# Substitutions in an antibody Fv against a PfkB domain-containing protein

The target was a carbohydrate kinase PfkB domain-containing protein.

Target sequence: MSQILHSDLPHFVAFGEALTDLIRIGPDRWRSGCGGSPWNVAVAMSSLGQLSAFGGAISRDPFGEEIWRSSQKAHLDMRFIQQLLRPPQLAVVREVDPTRYFFIGQDSADLHFHL

Starting Fv, numbered sequentially along each chain: VH: QVQLVQSGAEVKKPGSSVKVSCKASGGILSNFIISWVRQAPGQGLEWMGGILPLEDKTNYAQKFQGRVTITADESTSTAYMELSSLRSEDTAVYYCARDDLRSFSYALDVWGQGTTVTVSS VL: QSVLTQPPSVSEAPRQRVTISCSGSSSDFRSYPFNWYQQLPGKAPKLLIYYNDERASGVSDRFSGSKSGTSASLAISGLQSEDEADYYCAAKEYNSIFTVFGGGTQLTVL

All structures and outcomes here are computational predictions, untested by experiment.

## Heavy CDR3 and the surface around target Arg60

The first candidate combined heavy p.Asp99Glu with light p.Phe34Trp. Heavy Asp99 formed a salt bridge with target Arg60, while light Phe34 made no consistent target contact. The model suggested that the pair may render the binder far less potent than the incumbent, the starting Fv. No reliable complex emerged. Since glutamate preserves the charge, the bulkier tryptophan may have disturbed the antibody's own packing, although the effects were not separated.

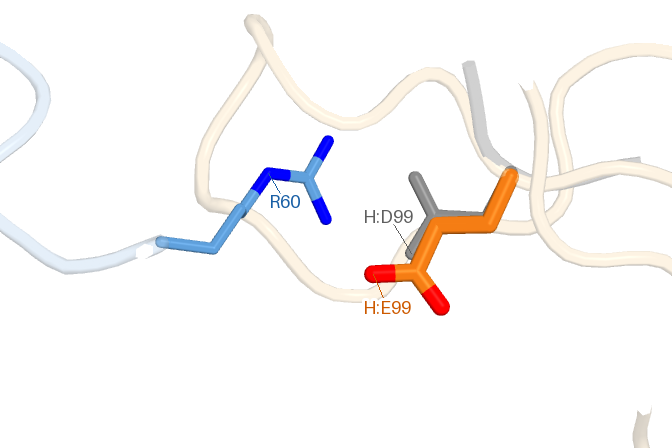
Heavy p.Asp99Glu overlaid on the incumbent's pose near Arg60, with the old side chain gray, the new one orange and target residues blue. Each close-up shows one of several predicted models, with close polar atoms joined by dashes; the text follows the consensus of the predictions, so the two can differ.

Next came heavy p.Arg102Ile and p.Phe104Leu. Arg102 rested against target Trp68, and Phe104 against target Gly64, Glu65 and Trp68. In this model, the substitutions appeared to leave the binder much worse at binding. Its placement became uncertain, perhaps because shorter aliphatic side chains covered this helix less well than a guanidinium group and an aromatic ring.

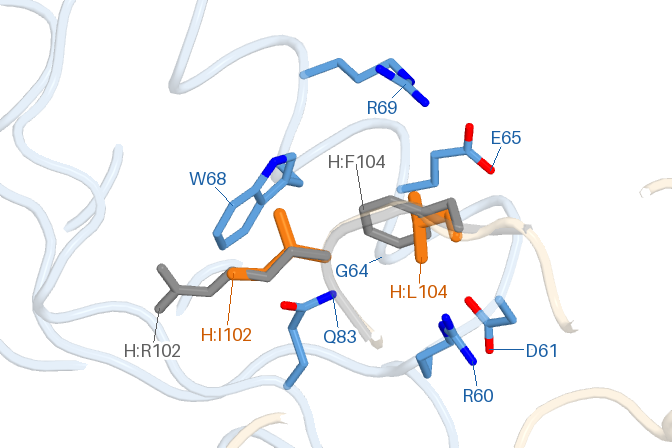
Heavy p.Arg102Ile and p.Phe104Leu overlaid on the incumbent's pose near target Gly64, Glu65 and Trp68.

## Light CDR3 and the neighboring target loops

Heavy p.Asp99Pro and p.Ser105Asp were combined with light p.Asn95Asp. Heavy Asp99 paired with target Arg60, which heavy Ser105 only grazed. Light Asn95 hydrogen-bonded to the Arg60 backbone and to Asp61, and lay against both, as well as target Leu85 and Arg86. With these in place, the binder was predicted to underperform the incumbent. The pose shifted: heavy Asp105 took over the salt bridge from the disengaged position 99, and light Asp95 kept only a backbone bond to Arg60. New hydrogen bonds from heavy Asn31 apparently did not offset the losses.

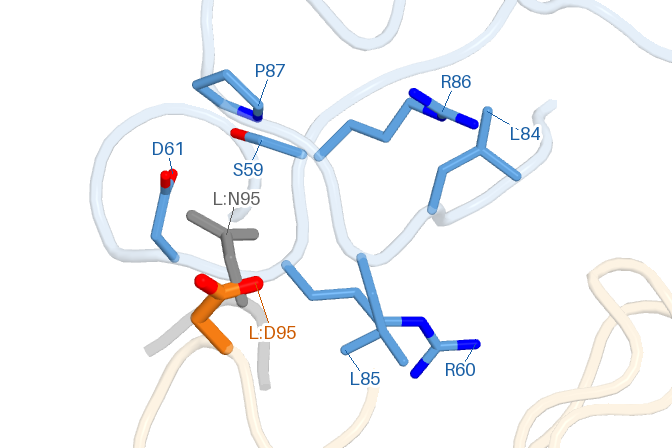
Light p.Asn95Asp among target Arg60, Asp61, Leu85 and Arg86.

Another candidate carried light p.Tyr51Val, p.Tyr94His and p.Ser96Phe. Tyr94 lay against target Asp61 and Pro62, while Tyr51 brushed Pro62 and Ser96 brushed target Leu85. With these applied, modelled binding was greatly reduced. No dependable pose was found; lost aromatic surface near Pro62 and crowding by the new phenylalanine were both plausible causes.

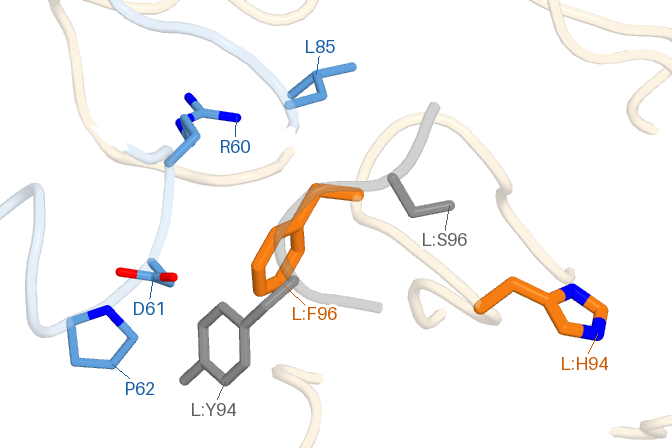
Light p.Tyr94His and p.Ser96Phe overlaid on the incumbent's pose near target Asp61, Pro62 and Leu85.

## The heavy loops and the interface rim

Heavy p.Leu52Ala was paired with heavy p.Asp99Glu. Leu52 packed against target Leu85, and Asp99 held the Arg60 salt bridge. With the pair in place, predicted binding was stronger, and this candidate became the incumbent. Heavy Glu99 retained the bridge and also packed along Arg60, while Ala52 scarcely reached Leu85 and heavy Glu55 gained contact with it. Heavy Arg102 left target Trp68 for the Met78 backbone, and heavy Ser103 gained a backbone bond to Arg60 as heavy Leu101 lost one. The longer acid and the smaller residue at 52 may together have allowed better seating. This result also cast suspicion on light Trp34 in the first candidate.

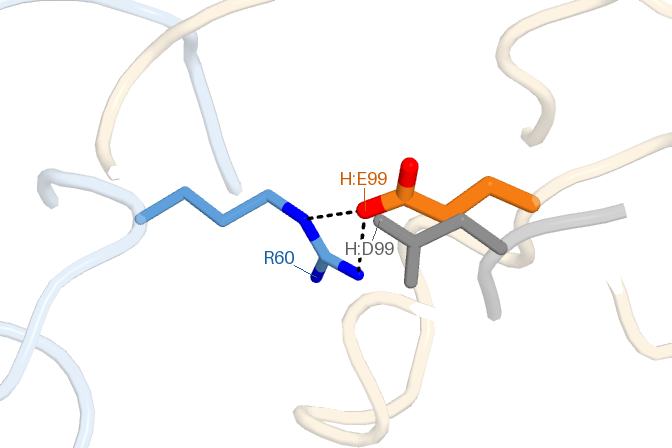
Heavy p.Asp99Glu beside target Arg60.

Heavy p.Ser30Arg and light p.Lys92Ser then replaced residues without stable target contacts. With them, the binder likely ranked below the incumbent. Heavy Arg30 only skimmed target Gln82 and His114, and light Ser92 remained uninvolved. Heavy Arg102 returned to Trp68, while the recently gained contacts of heavy Glu55 and Ser103 disappeared, suggesting an indirect effect on loop positioning.

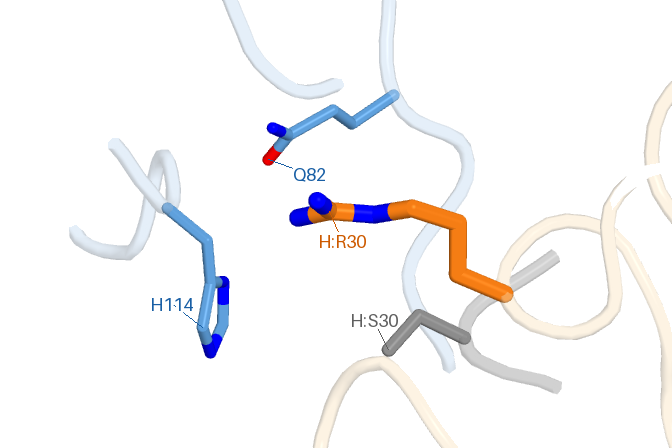
Heavy p.Ser30Arg near target Gln82 and His114.

Heavy p.Ser30Arg was also tried with light p.Phe29Leu and p.Thr99Gln. None of the original residues consistently touched the target. The prediction was that this set may render the binder more potent, and it was carried forward as the incumbent. Heavy Arg30 merely brushed target His114 and Leu115, and neither light substitution engaged the target, so contacts did not explain the gain. Because heavy Arg30 appeared in both outcomes, light Ser92 became the likelier liability in the preceding candidate.

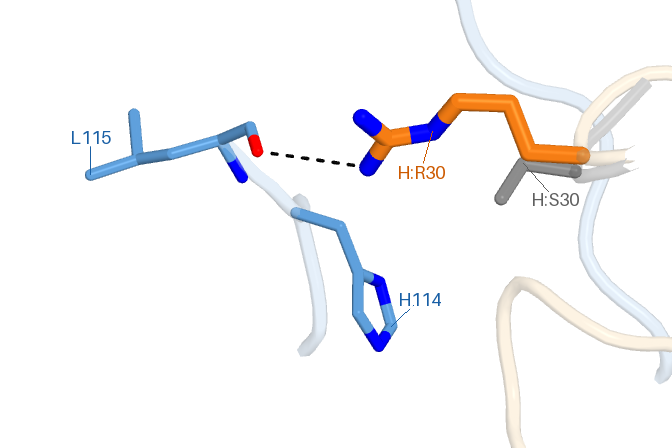
Heavy p.Ser30Arg near target His114 and Leu115.

## The Leu85 loop and Glu65 of the target

Heavy p.Ser103Thr accompanied light p.Asn95Met. Heavy Ser103 bonded to target Arg60 through its backbone, and light Asn95 bridged the Arg60 and Leu85 loops. In this model, the pair appeared to leave the binder worse at binding. Heavy Thr103 added a backbone bond to target Gln83. Light Met95 packed against Leu85, Arg86 and Pro87 but lacked the amide's hydrogen bonds, and heavy Tyr106 lost target Glu65. Nonpolar packing seemed a poor replacement for those polar contacts.

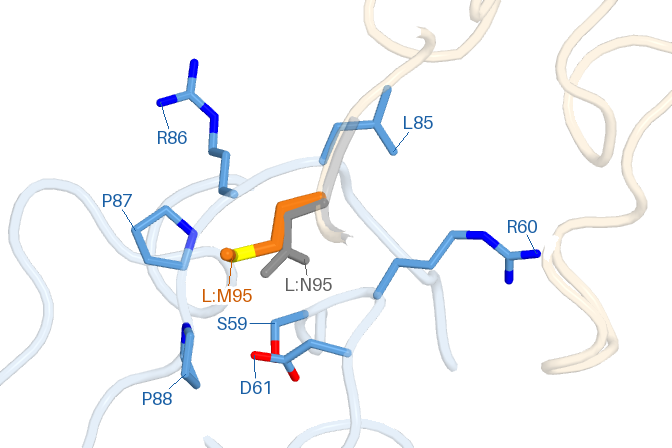
Light p.Asn95Met among target Arg60, Leu85, Arg86 and Pro87.

The following candidate introduced heavy p.Ala52Tyr and p.Glu55Met with light p.Tyr94Phe. Heavy Ala52 grazed target Leu85; heavy Glu55 packed against Leu84 and Leu85, bonded to the Leu85 backbone and formed a salt bridge with Arg86. Light Tyr94 covered target Asp61 and Pro62. So modified, the binder was expected to underperform the incumbent by a wide margin. The model could not place it reliably. Methionine cannot form the salt bridge, and tyrosine may have overfilled position 52.

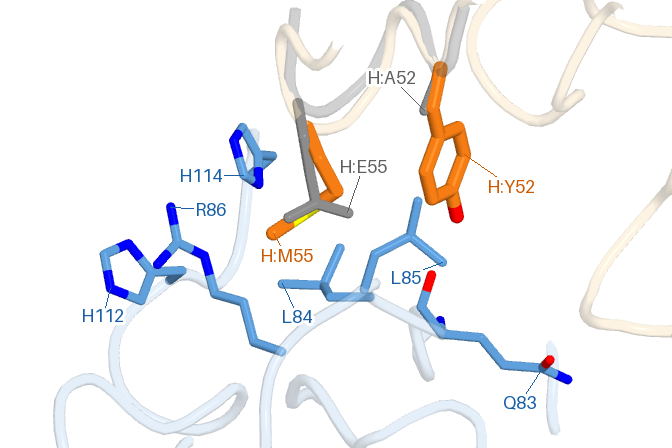
Heavy p.Ala52Tyr and p.Glu55Met overlaid on the incumbent's pose near target Leu84, Leu85 and Arg86.

Heavy p.Tyr106Pro was tested with light p.Tyr51Phe and p.Asn95Ala. In the incumbent, both tyrosines packed against and hydrogen-bonded to target Glu65. Heavy Tyr106 also contacted Arg60 and the Asp61 backbone, and light Asn95 linked the two target loops. With these applied, binding was predicted to fall sharply. Heavy Pro106 and light Ala95 made only glancing contacts, and light Phe51 made no lasting ones. Removing both hydroxyls and the amide probably cost more than new backbone bonds from heavy Ser103 and Ser105 returned.

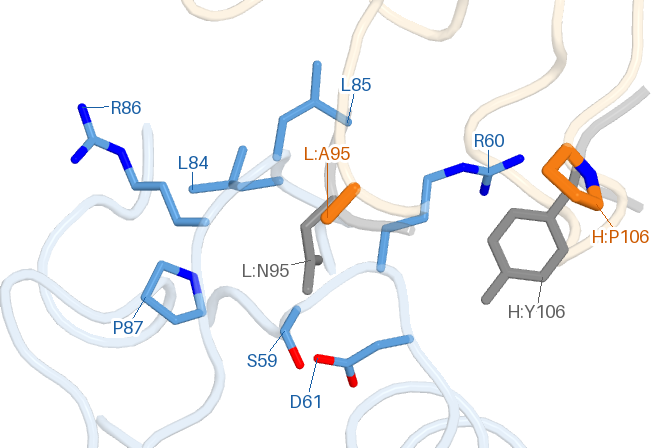
Light p.Asn95Ala and heavy p.Tyr106Pro near target Arg60, Asp61 and Leu85.

## The CDR3 loops and their flanks

Heavy p.Arg102Lys was joined with light p.Tyr94Ser. Heavy Arg102 bonded to the backbone of target Met78 and Ile81, and light Tyr94 rested on Asp61 and Pro62. With these in place, computed binding was weaker than for the incumbent. Heavy Lys102 still bonded to the target backbone, at Arg79 and Ile81, but light Ser94 lost contact and heavy Tyr106 released Glu65. The missing aromatic ring was a plausible cause, though it was not isolated.

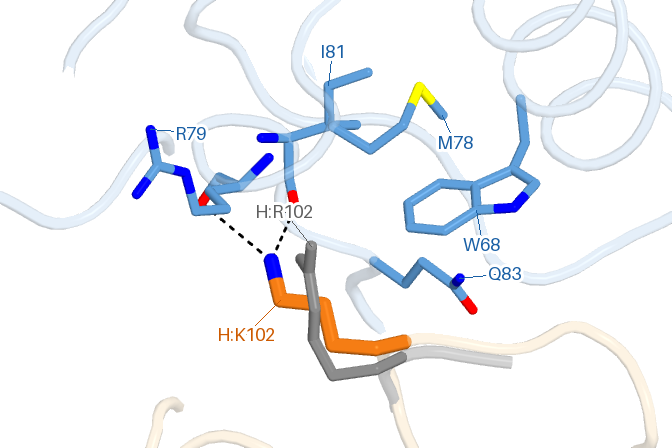
Heavy p.Arg102Lys near target Met78, Arg79 and Ile81.

A further candidate bore heavy p.Glu55Phe and p.Ser105Tyr with light p.Asn95Gln. Heavy Glu55 engaged target Leu84, Leu85 and Arg86, heavy Ser105 brushed Arg60, and light Asn95 bonded to Arg60 and Asp61. With these, the binder likely ranked far below the incumbent. No credible arrangement was obtained. The acid facing Arg86 was gone, and tyrosine and glutamine may have been too large for their sites.

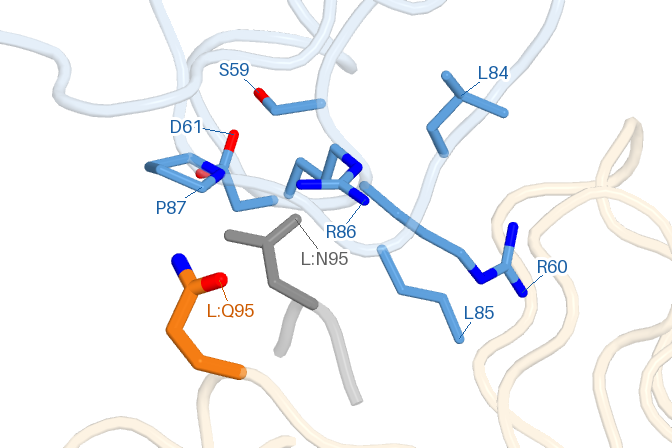
Light p.Asn95Gln overlaid on the incumbent's pose near target Arg60, Asp61 and Arg86.

Heavy p.Arg102Phe was combined with light p.Asn95Asp, replacing the residues that bonded to the target's Met78 and Ile81 backbone and to Arg60 and Asp61, respectively. The model indicated that the pair may render the binder much less potent. Heavy Phe102 settled against Trp68 without those hydrogen bonds. Light Asp95 kept its Arg60 bonds but placed a negative charge beside Asp61, probably causing repulsion. Heavy Tyr106 and light Tyr51 also loosened their hold on Glu65.

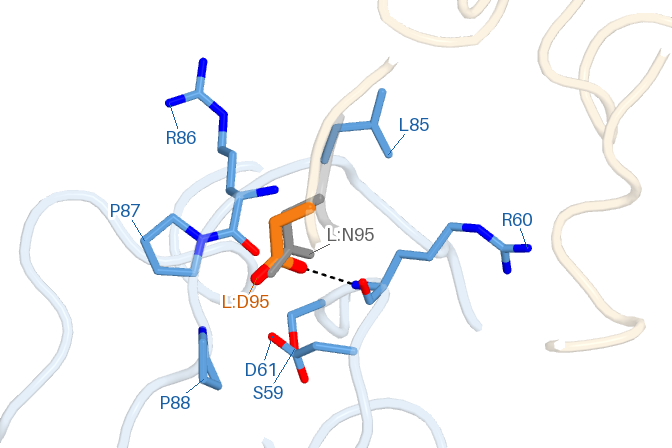
Light p.Asn95Asp near target Arg60, Asp61 and Arg86.

Heavy p.Arg30Gln was paired with heavy p.Glu99Leu. Arg30 skimmed target His114 and Leu115, whereas Glu99 packed against and formed a salt bridge with Arg60. In this model, the substitutions appeared to leave the binder far worse at binding. No well-defined complex resulted, most plausibly because leucine could not balance the charge of Arg60.

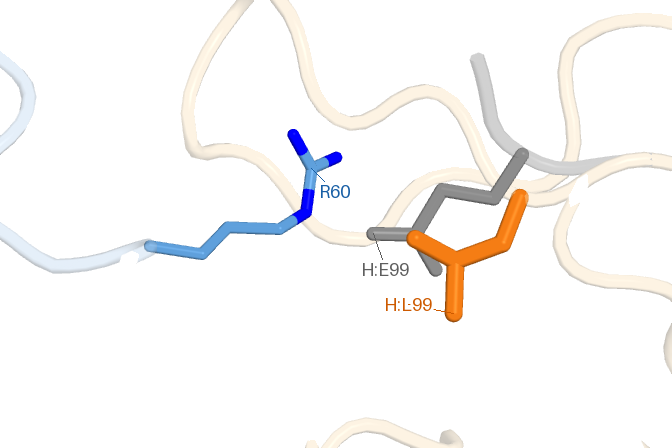
Heavy p.Glu99Leu overlaid on the incumbent's pose beside target Arg60.

## The complete interface

The best design carried heavy p.Ser30Arg, p.Leu52Ala and p.Asp99Glu with light p.Phe29Leu and p.Thr99Gln. It was predicted to bind far better than the starting Fv, through a well-defined interface.

Final Fv: VH: QVQLVQSGAEVKKPGSSVKVSCKASGGILRNFIISWVRQAPGQGLEWMGGIAPLEDKTNYAQKFQGRVTITADESTSTAYMELSSLRSEDTAVYYCAREDLRSFSYALDVWGQGTTVTVSS VL: QSVLTQPPSVSEAPRQRVTISCSGSSSDLRSYPFNWYQQLPGKAPKLLIYYNDERASGVSDRFSGSKSGTSASLAISGLQSEDEADYYCAAKEYNSIFQVFGGGTQLTVL

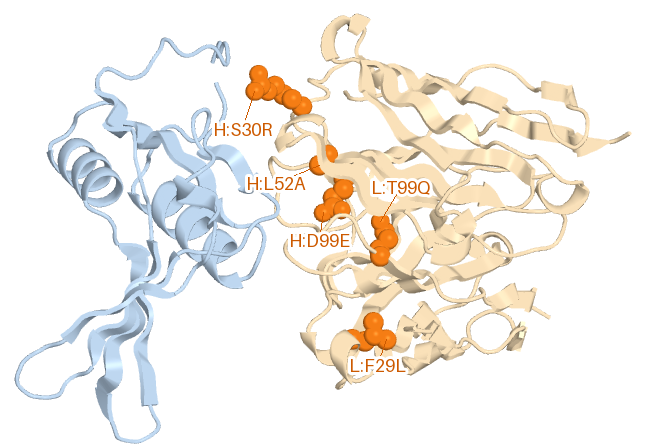
The final complex, with the target pale blue, the binder pale orange and side chains differing from the start as orange spheres.

Substitutions were always made in groups, so preferences at single positions remained inferences. The predictions favored an acid at heavy 99 facing target Arg60, with glutamate there and a small residue at heavy 52 in the best design. They also favored a second acid at heavy 55 facing target Arg86, and a short neutral amide at light 95 between the target loops.

On the target helix, the favored designs kept aromatic rings at light 94 over Pro62 and heavy 104 over Gly64, Glu65 and Trp68. Tyrosine hydroxyls at heavy 106 and light 51 served Glu65, and arginine at heavy 102 donated hydrogen bonds to the target backbone. Heavy Ile33, heavy Leu54 and light Ile97 supplied nonpolar cover for target Leu84 and Leu85.

The predictions argued against neutralizing either acid, placing a negative charge beside target Asp61, shrinking the aromatic side chains, or adding bulky rings at heavy 52, heavy 105, light 34 or light 96.